# Designing a minibinder for a DUF2380 domain-containing protein

The target is a DUF2380 domain-containing protein from Gammaproteobacteria.

Target sequence: MKSNIIGLSILLIATLTYAFDKTISVLDFELTDTTIKINDVQEKIRTQSIQPLLAQALTKLGYKIIPVDHQLQNKANQGVGYLQSHPDVVAELGRKIGVDYVIVGRLHKPSYLFAYIIARVIDVKQTKLIARHVVEAKGRSMQATQKSIPNLAMKIVQTIQN

Starting binder: DNKFIEAAERFLEEVENGDYDIEEVEAGMEHMMRKFFKHMVKKLENGEEEEVTEEEIEFEALMYAIYDAAMSQ

Predicted starting complex, target first:
């Protein structure tokens, strides 16, 4: 069934307005590193860089990002990986902040050669993990890590708009 | 079972036999790593494996072994 041009235009405007009303919090990213270079300062630095870059990229895509108090995140977190596997705890944190979605992420580095940026999208109202998005963070490269963040943001936005 | 592990094991044997120069070894490792990464991204996005897996650990060990074999030539 084809809508007339006037009807389609009205629907598109309403959809666009609704999409801009959604708010997102991005948690600090965690490093999961099983390489022999435990406590690598450079890996910690690049992991710490992901949260602000992703928040920035999502803001550029038109979403309001609500910052998360580090103490509030730390209080909810019972250890590395805990929030990754507990969407109910993440959703409760999101309710305390007052956001529609929470992004729980990590730099997953199973080897010296491989690194992945993994972002989980938690729908706060549904108390549910609704997507996992993964991009390459090529080895140890800060530049490759920074270059992949816009792609990650686009994947997240596609999930939220659908 | 795992075609990426099997390919890496075969390549390691070939490198140990001296079949390749170092440039060929580096190109082969890059090719296999790229294919393995694509495989793991698909699994991670489908929710199949989110954590360090035995598969990733095994594949990396083979990459180190290939590199060590090439440097021993």
């Amino acid at each position: 069934m084809k809508s007339n041009i006037i009807g389609l235009s009205i629907l598109l405007i309403a959809t666009l307005t609704y999409a801009f009303d959604k708010t997102i919090s991005v948690l600090d990213f965690e490093l999961t590193d099983t390489t022999i270079k435990i406590n690598d300062v450079q890996e910690k630095i690049r992991t710490q860089s992901i949260q602000p870059l992703l928040a920035q990229a999502l803001t550029k895509l038109g979403y309001k990002i609500i910052p998360v108090d580090h103490q509030l995140q730390n209080k909810a977190n019972q250890g590395v990986g805990y929030l990754q596997s507990h969407p109910d705890v993440v959703a409760e944190l999101g309710r305390k902040i007052g956001v529609d979605y929470v992004i729980v992420g990590r730099l997953h580095k199973p080897s010296y050669l491989f690194a992945y940026i993994i972002a989980r999208v938690i729908d706060v109202k549904q108390t549910k993990l609704i997507a996992r998005h993964v991009v390459e963070a090529k080895g140890r490269s800060m530049q490759a890590t920074q270059k992949s963040i816009p792609n990650l943001a686009m994947k997240i936005v596609q999930t939220i708009q659908n | 079972d795992n075609k990426f592990i099997e390919a890496a094991e075969r390549f390691l044997e070939e490198v140990e036999n001296g079949d390749y120069d170092i440039e060929e070894v580096e190109a082969g490792m890059e090719h296999m790593m790229r294919k393995f990464f694509k495989h793991m991204v698909k699994k991670l996005e489908n929710g199949e494996e989110e954590e360090v897996t035995e598969e990733e650990i095994e594949f990396e060990a083979l990459m180190y072994a290939i590199y060590d074999a090439a440097m021993s030539q």

Every structure and binding outcome here is a computational prediction, not a measurement.

## Mutant 1

Binder Glu51, in helix 3, has no assignable contacts because the starting complex cannot be modelled reliably. Would you expect changing glutamate 51 to serine to help the binder engage the target?

Result: No, it is predicted to hinder engagement. The placement stays uncertain, so contacts offer no explanation.

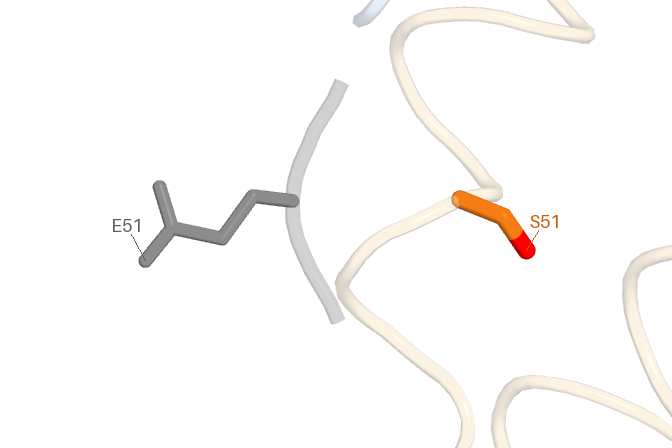
Glutamate 51 to serine, with old side chains gray, new ones orange and target residues blue, though none is near enough to draw here. Dashes in these pictures mark polar contacts in a single prediction; some don't hold up in repeat predictions, and the text doesn't count them.

## Mutant 2

Binder Phe37, in helix 2, likewise has no known partners. Does changing phenylalanine 37 to alanine push affinity up or down?

Result: Sharply up, in the prediction. The binder now docks convincingly, with Ala37 against target Phe114 and Glu136. The bulky ring probably kept the helix from settling onto the target's strands. This becomes the reference, the design to beat.

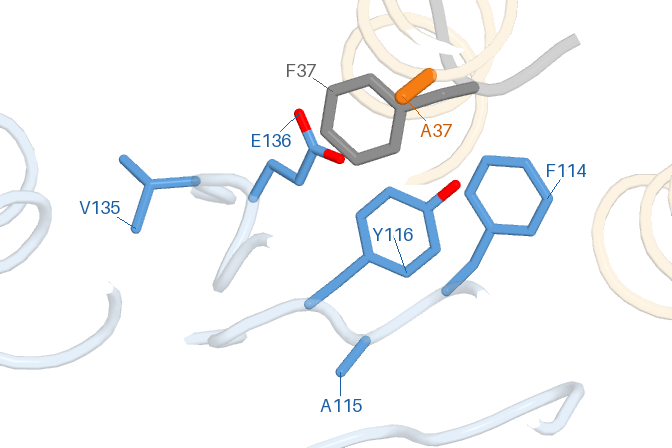
Phenylalanine 37 to alanine, with target Phe114, Tyr116 and Glu136.

## Mutant 3

Binder Val52, in helix 3, makes no consistent target contact. In what direction, if any, would valine 52 to alanine move binding?

Result: Predicted binding moves downward. Ala52 also stays clear, while binder Ala37 loses target Glu136. Valine may support the binder's own packing.

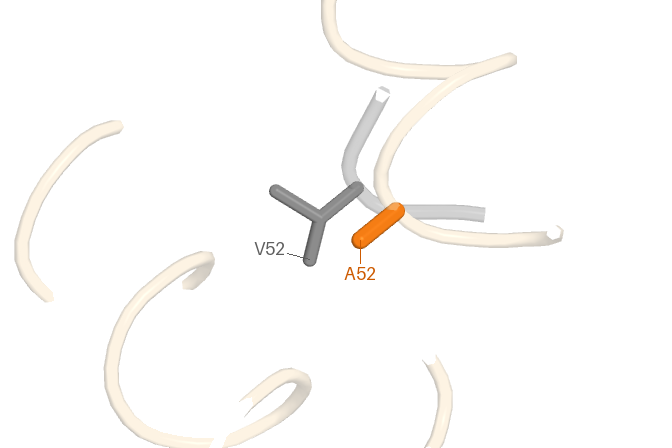
Valine 52 to alanine, with no target residue nearby.

## Mutant 4

Binder Glu56, in helix 3, lies against target Pro110, Phe114 and Tyr116, hydrogen bonding to the tyrosine. What is your call on glutamate 56 to asparagine: keep, cut or indifferent?

Result: Keep; predicted binding improves greatly, making this the reference. Asn56 retains those contacts and binder Met63 loses target Leu113, so contacts do not explain the gain. A neutral amide may be easier to bury among these rings than a charge.

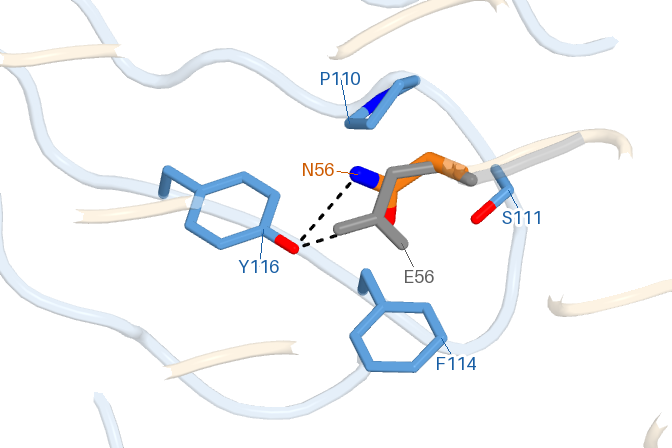
Glutamate 56 to asparagine, with target Pro110, Phe114 and Tyr116.

## Mutant 5

Binder Ala37 touches target Phe114 and Glu136; Val41, one turn along, touches target Tyr116 and Val134. Do alanine 37 to isoleucine and valine 41 to serine together leave binding better or worse than the reference?

Result: Far worse, as modelled. Ile37 keeps both partners, but Ser41 loses Tyr116, and binder Glu49 trades target His108 for Arg120. Crowding at 37 or lost hydrophobic packing at 41 could be responsible.

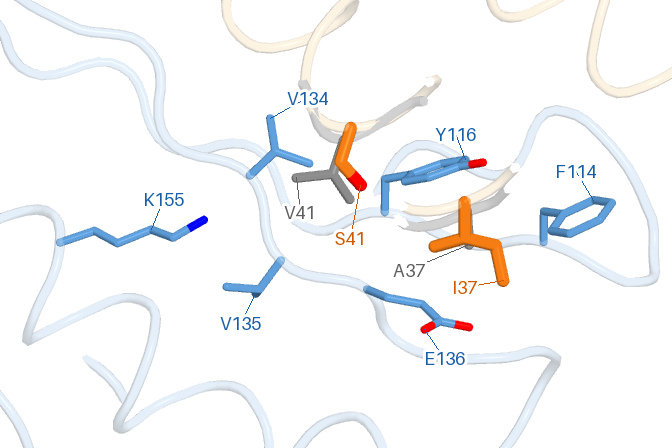
Alanine 37 to isoleucine and valine 41 to serine, with target Phe114, Tyr116, Val134 and Glu136.

## Mutant 6

Binder Glu60, in helix 3, hydrogen bonds to a target loop at Ser111 and the backbone of Tyr112 and Leu113. Should glutamate 60 to aspartate help engagement?

Result: No, predicted engagement seems unaffected. Asp60 stops packing against Tyr112 but preserves the hydrogen bonds, suggesting that either acid suits this loop. The reference keeps glutamate.

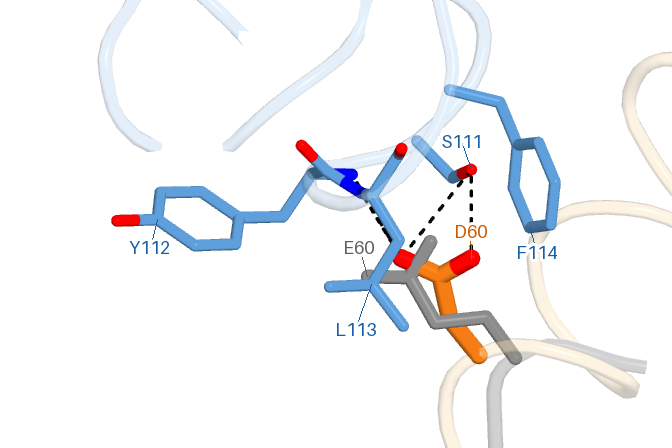
Glutamate 60 to aspartate, with target Ser111, Tyr112 and Leu113.

## Mutant 7

Binder Val41 rests on target Tyr116 and Val134, while binder Glu60 grips the loop. Do valine 41 to alanine and glutamate 60 to asparagine push affinity up or down?

Result: Predicted affinity falls steeply. Ala41 keeps both partners, but Asn60 hydrogen bonds only to the target's Leu113 backbone. An amide has one accepting oxygen to a carboxylate's two, which may matter, though the alanine could share the blame.

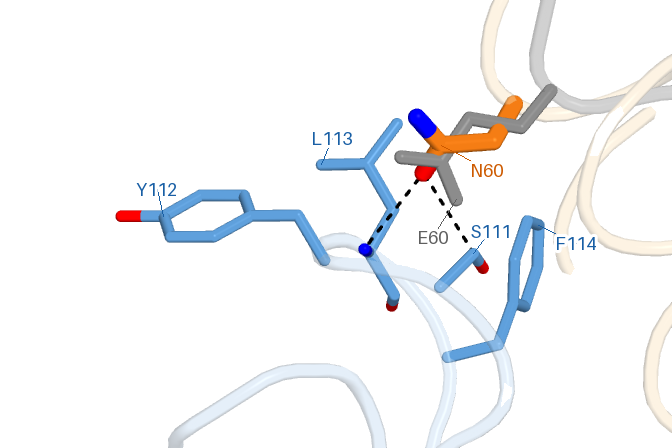
Glutamate 60 to asparagine, with target Ser111, Tyr112 and Leu113.

## Mutant 8

Binder Val41 sits against target Tyr116 and Val134. Which way, if any, would valine 41 to arginine move binding?

Result: Far downward in the prediction, with no dependable docking. A long, charged side chain probably cannot fit this hydrophobic spot.

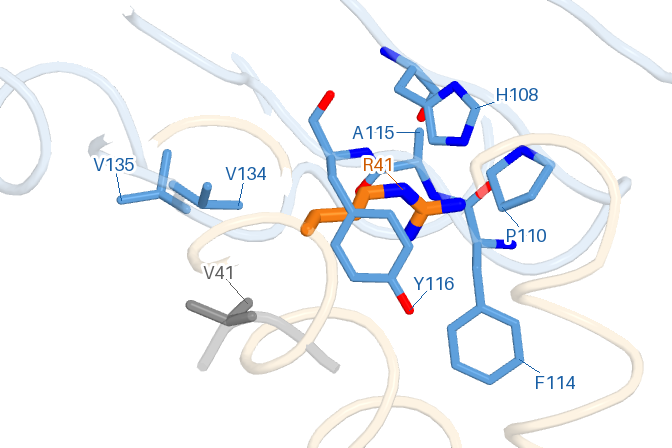
Valine 41 to arginine, with target Tyr116 and Val134.

## Mutant 9

Binder Glu45, in helix 2, forms a salt bridge with target Lys155 and hydrogen bonds to the Val134 backbone. Binder Glu49, in helix 3, engages target Arg106 and His108. Would you keep or cut glutamate 45 to glutamine plus glutamate 49 to lysine?

Result: Cut; modelled binding is much worse and the placement becomes uncertain. Neither new residue can pair with a positive charge, and lysine may repel Arg106, but their effects cannot be separated.

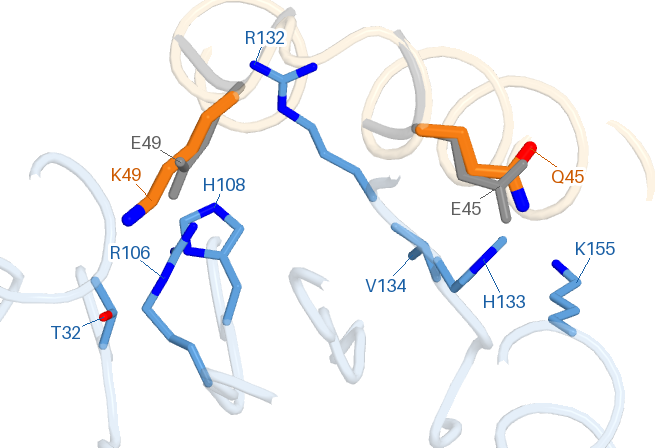
Glutamate 45 to glutamine and glutamate 49 to lysine, with target Arg106, His108 and Lys155.

## Mutant 10

Binder Leu44, in helix 2, covers target Tyr116, Ile118 and Val134. Is binding better or worse with leucine 44 to valine?

Result: It is predicted to be much worse. Val44 misses Tyr116, and binder Glu49 leaves target His108 for Arg120. Valine seems too short to span this hydrophobic patch.

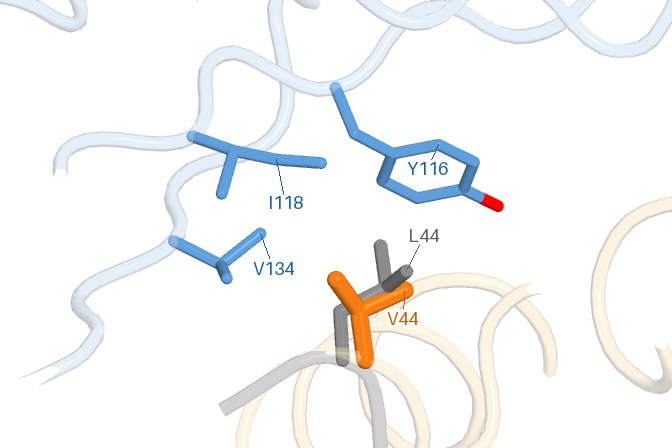
Leucine 44 to valine, with target Tyr116, Ile118 and Val134.

## Mutant 11

Binder Asn46, in helix 2, only grazes target Arg132. Would you expect asparagine 46 to aspartate to help?

Result: No, computed engagement is about the same. Asp46 remains peripheral, apparently too loosely associated with the arginine to benefit from its charge. The reference keeps asparagine.

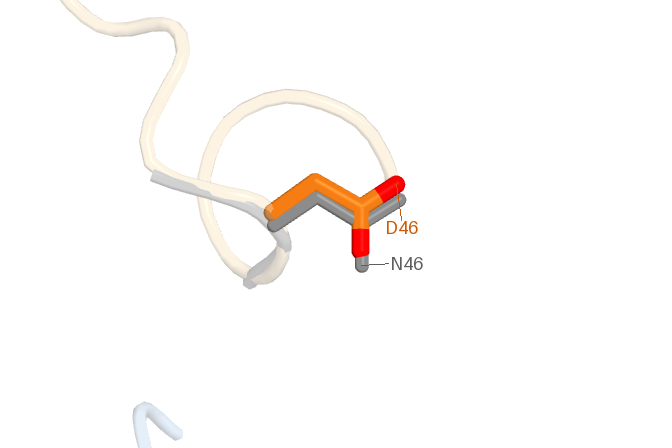
Asparagine 46 to aspartate, with no target residue close enough to draw.

## Mutant 12

Binder Val41 touches target Tyr116 and Val134; binder Glu45 contacts target His133, Val134 and Lys155. Do valine 41 to alanine and glutamate 45 to lysine raise or lower affinity?

Result: They lower predicted affinity greatly. Ala41 keeps its partners, but Lys45 makes only a backbone hydrogen bond to target Arg132. Charge reversal near Lys155 is a plausible cause, although neither replacement is tested alone.

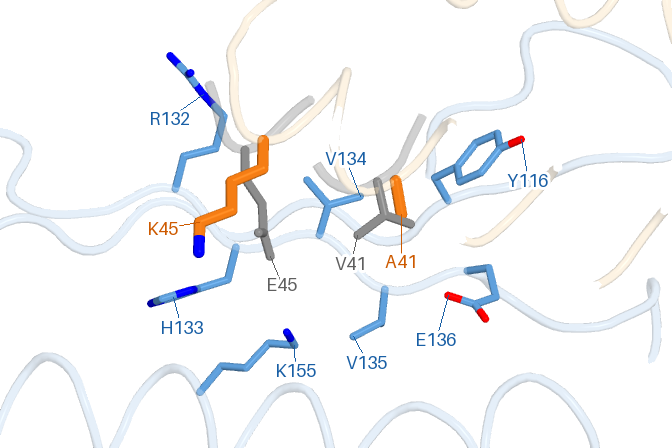
Valine 41 to alanine and glutamate 45 to lysine, with target Tyr116, Arg132, Val134 and Lys155.

## Mutant 13

Binder Val41 and Asn56 both touch target Tyr116, the asparagine also hydrogen bonding to it. Where would valine 41 to asparagine plus asparagine 56 to valine move binding?

Result: Steeply downward, by prediction, leaving no reliable placement. The swap puts a polar group on a hydrophobic patch and removes a hydrogen-bonding side chain; either could hurt.

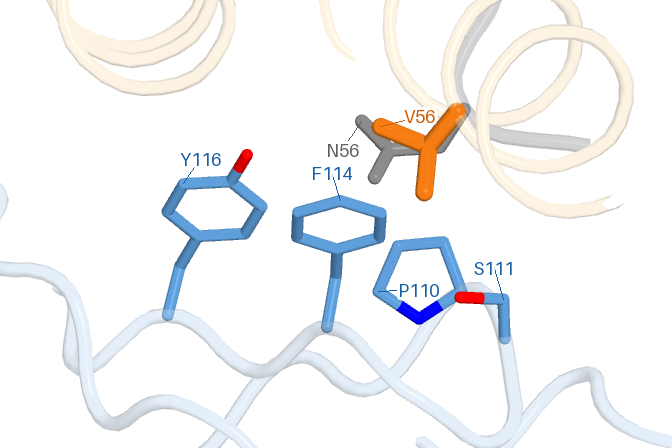
Asparagine 56 to valine, with target Pro110, Phe114 and Tyr116.

## Mutant 14

Binder Glu60 hydrogen bonds to target Ser111, Tyr112 and Leu113. Is glutamate 60 to methionine one to keep, cut or shrug at?

Result: Cut; predicted binding worsens greatly and docking becomes uncertain. Methionine has similar reach but lacks the oxygens that appear to anchor the loop.

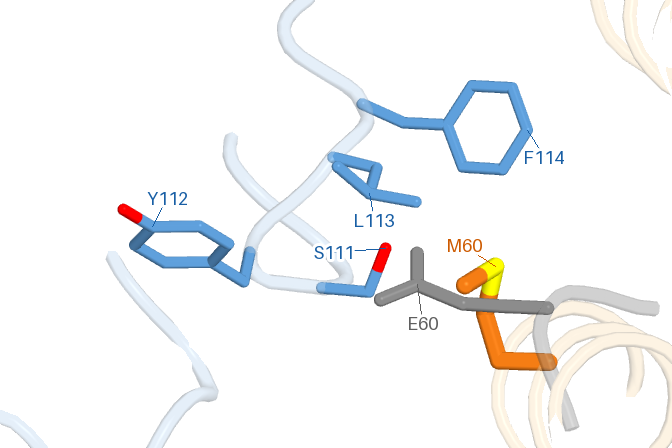
Glutamate 60 to methionine, with target Ser111, Tyr112 and Leu113.

## Mutant 15

Binder Phe59, in helix 3, leans on target Phe114. Does phenylalanine 59 to tryptophan bind better or worse than the reference?

Result: Far worse, in the model. Trp59 still touches Phe114, but binder Met33 loses target Leu113 and Phe114, and binder Thr53 loses its hydrogen bond to target His108. The larger ring may displace its neighbours.

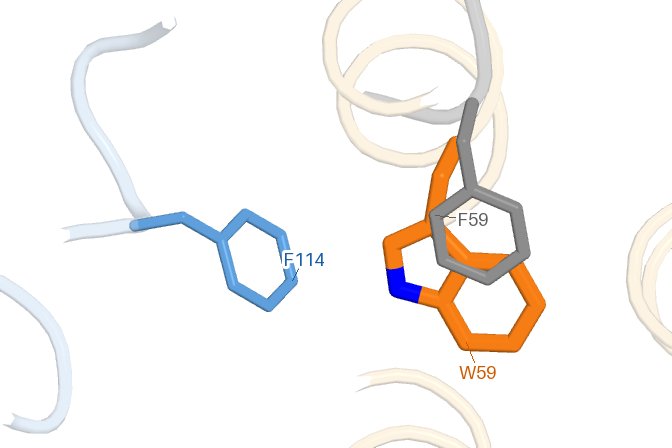
Phenylalanine 59 to tryptophan, with target Phe114.

## Mutant 16

Binder Thr53, in helix 3, hydrogen bonds to target His108 and touches Pro110; binder Glu60 holds the loop. Should threonine 53 to aspartate with glutamate 60 to aspartate help engagement?

Result: Yes, it is predicted to help, and both replacements enter the reference. The hydrogen bonds persist, and binder Val41, Glu45 and Met63 gain contacts with target Val135, Arg132 and Leu113, respectively. Asp60 alone was neutral, so the gain probably involves Asp53, whose carboxylate may suit His108 better, either independently or together with Asp60.

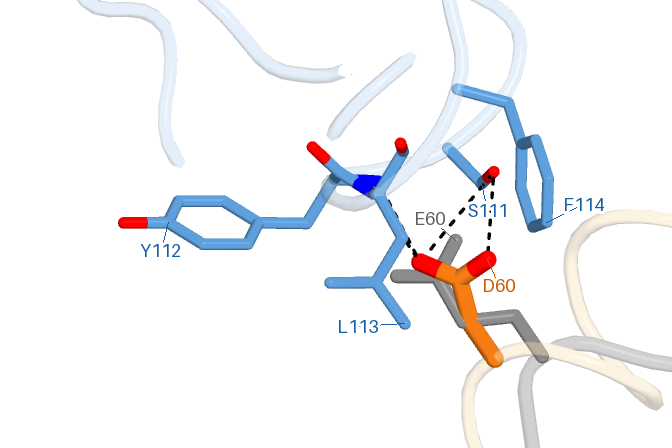
Glutamate 60 to aspartate, with target Ser111, Tyr112 and Leu113.

## Mutant 17

Binder Asp60 now supplies the hydrogen bonds to the target loop. Does aspartate 60 to leucine push affinity up or down?

Result: Predicted affinity drops sharply. Leu60 merely touches target Leu113, and the loop's hydrogen bonds to this position vanish. As with methionine, hydrophobic contact seems a poor substitute.

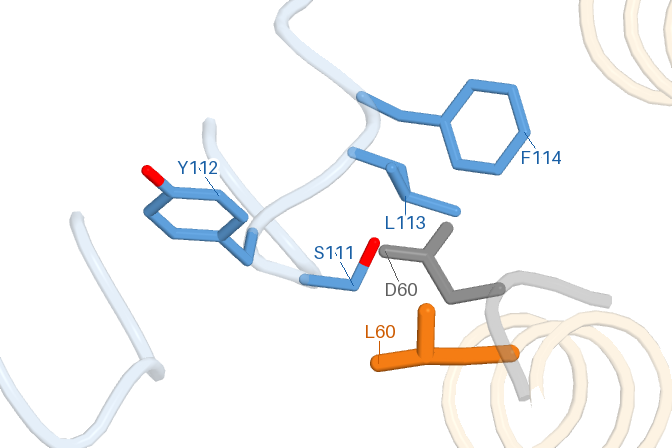
Aspartate 60 to leucine, with target Ser111, Tyr112 and Leu113.

## Mutant 18

Binder Phe59 rests against target Phe114. In what direction, if any, would phenylalanine 59 to methionine move binding?

Result: Modelled binding stays about level. Met59 keeps the contact, though binder Tyr64 loses target Tyr112. A moderately sized hydrophobic side chain seems sufficient. The reference keeps phenylalanine.

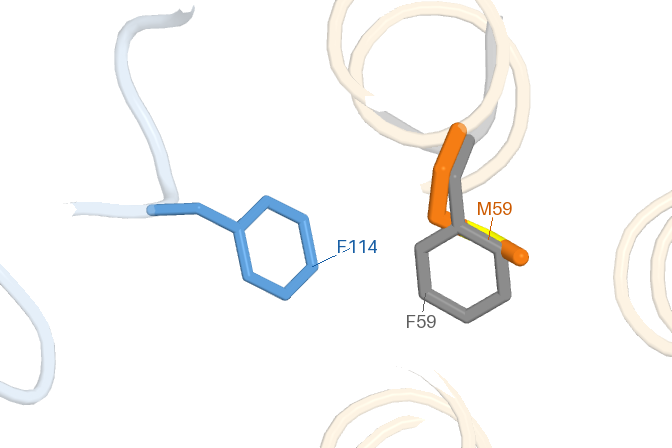
Phenylalanine 59 to methionine, with target Phe114.

## Mutant 19

Binder Phe36, in helix 2, also touches target Phe114. What is your call on phenylalanine 36 to histidine?

Result: Cut; predicted binding worsens. His36 keeps the contact, but binder Val41, Asn56 and Tyr64 lose packing against target Val135, Tyr116 and Tyr112, respectively. The more polar ring may loosen this hydrophobic cluster.

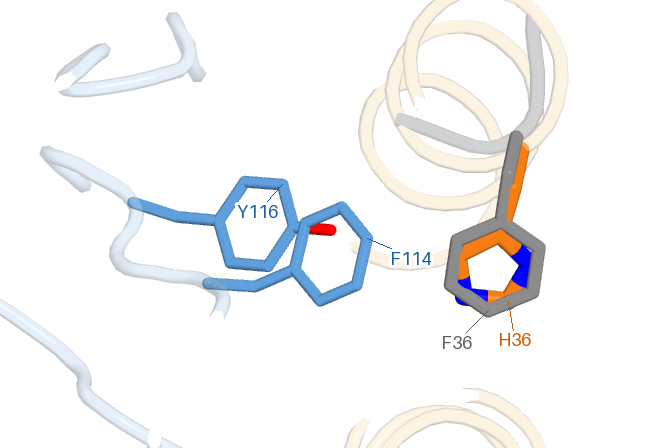
Phenylalanine 36 to histidine, with target Phe114 and Tyr116.

## What the target wants

The best design is mutant 16, which carries Ala37, Asp53, Asn56 and Asp60. It docks with confidence and is predicted to bind far better than the start.

Final binder: DNKFIEAAERFLEEVENGDYDIEEVEAGMEHMMRKFAKHMVKKLENGEEEEVDEENIEFDALMYAIYDAAMSQ

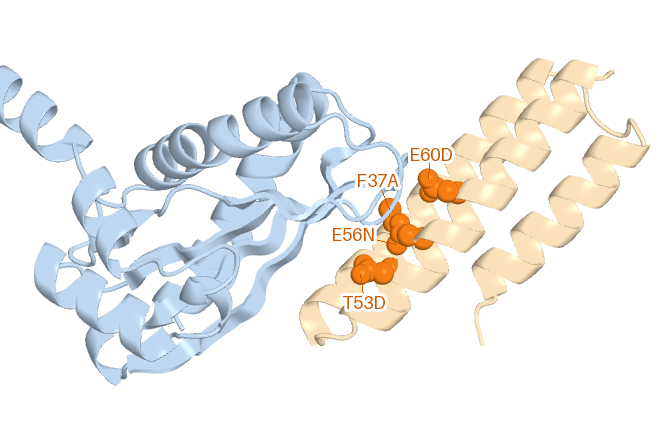
The final complex, with the target pale blue, the binder pale orange and changed side chains as orange spheres.

The predictions favor a hydrophobic face over the target's Phe114, Tyr116, Ile118 and Val134. Binder Phe36, Val41 and Leu44 supply it, with a small alanine at 37 and phenylalanine or methionine at 59. Binder Met33, Met40, Met63 and Tyr64 add packing but are not varied here.

Among polar positions, the predictions favor neutral Asn56 beside target Tyr116, and aspartate or glutamate at 60 for the Ser111 to Leu113 loop. They also support acids at 45, 49 and 53, facing target Lys155, Arg106 and His108, though that evidence comes from paired replacements.

They argue against phenylalanine at binder position 37, tryptophan at 59, arginine at 41, histidine at 36, shorter side chains at 44 or 52, hydrophobic ones at 60 and, less certainly, lysine at 45 or 49.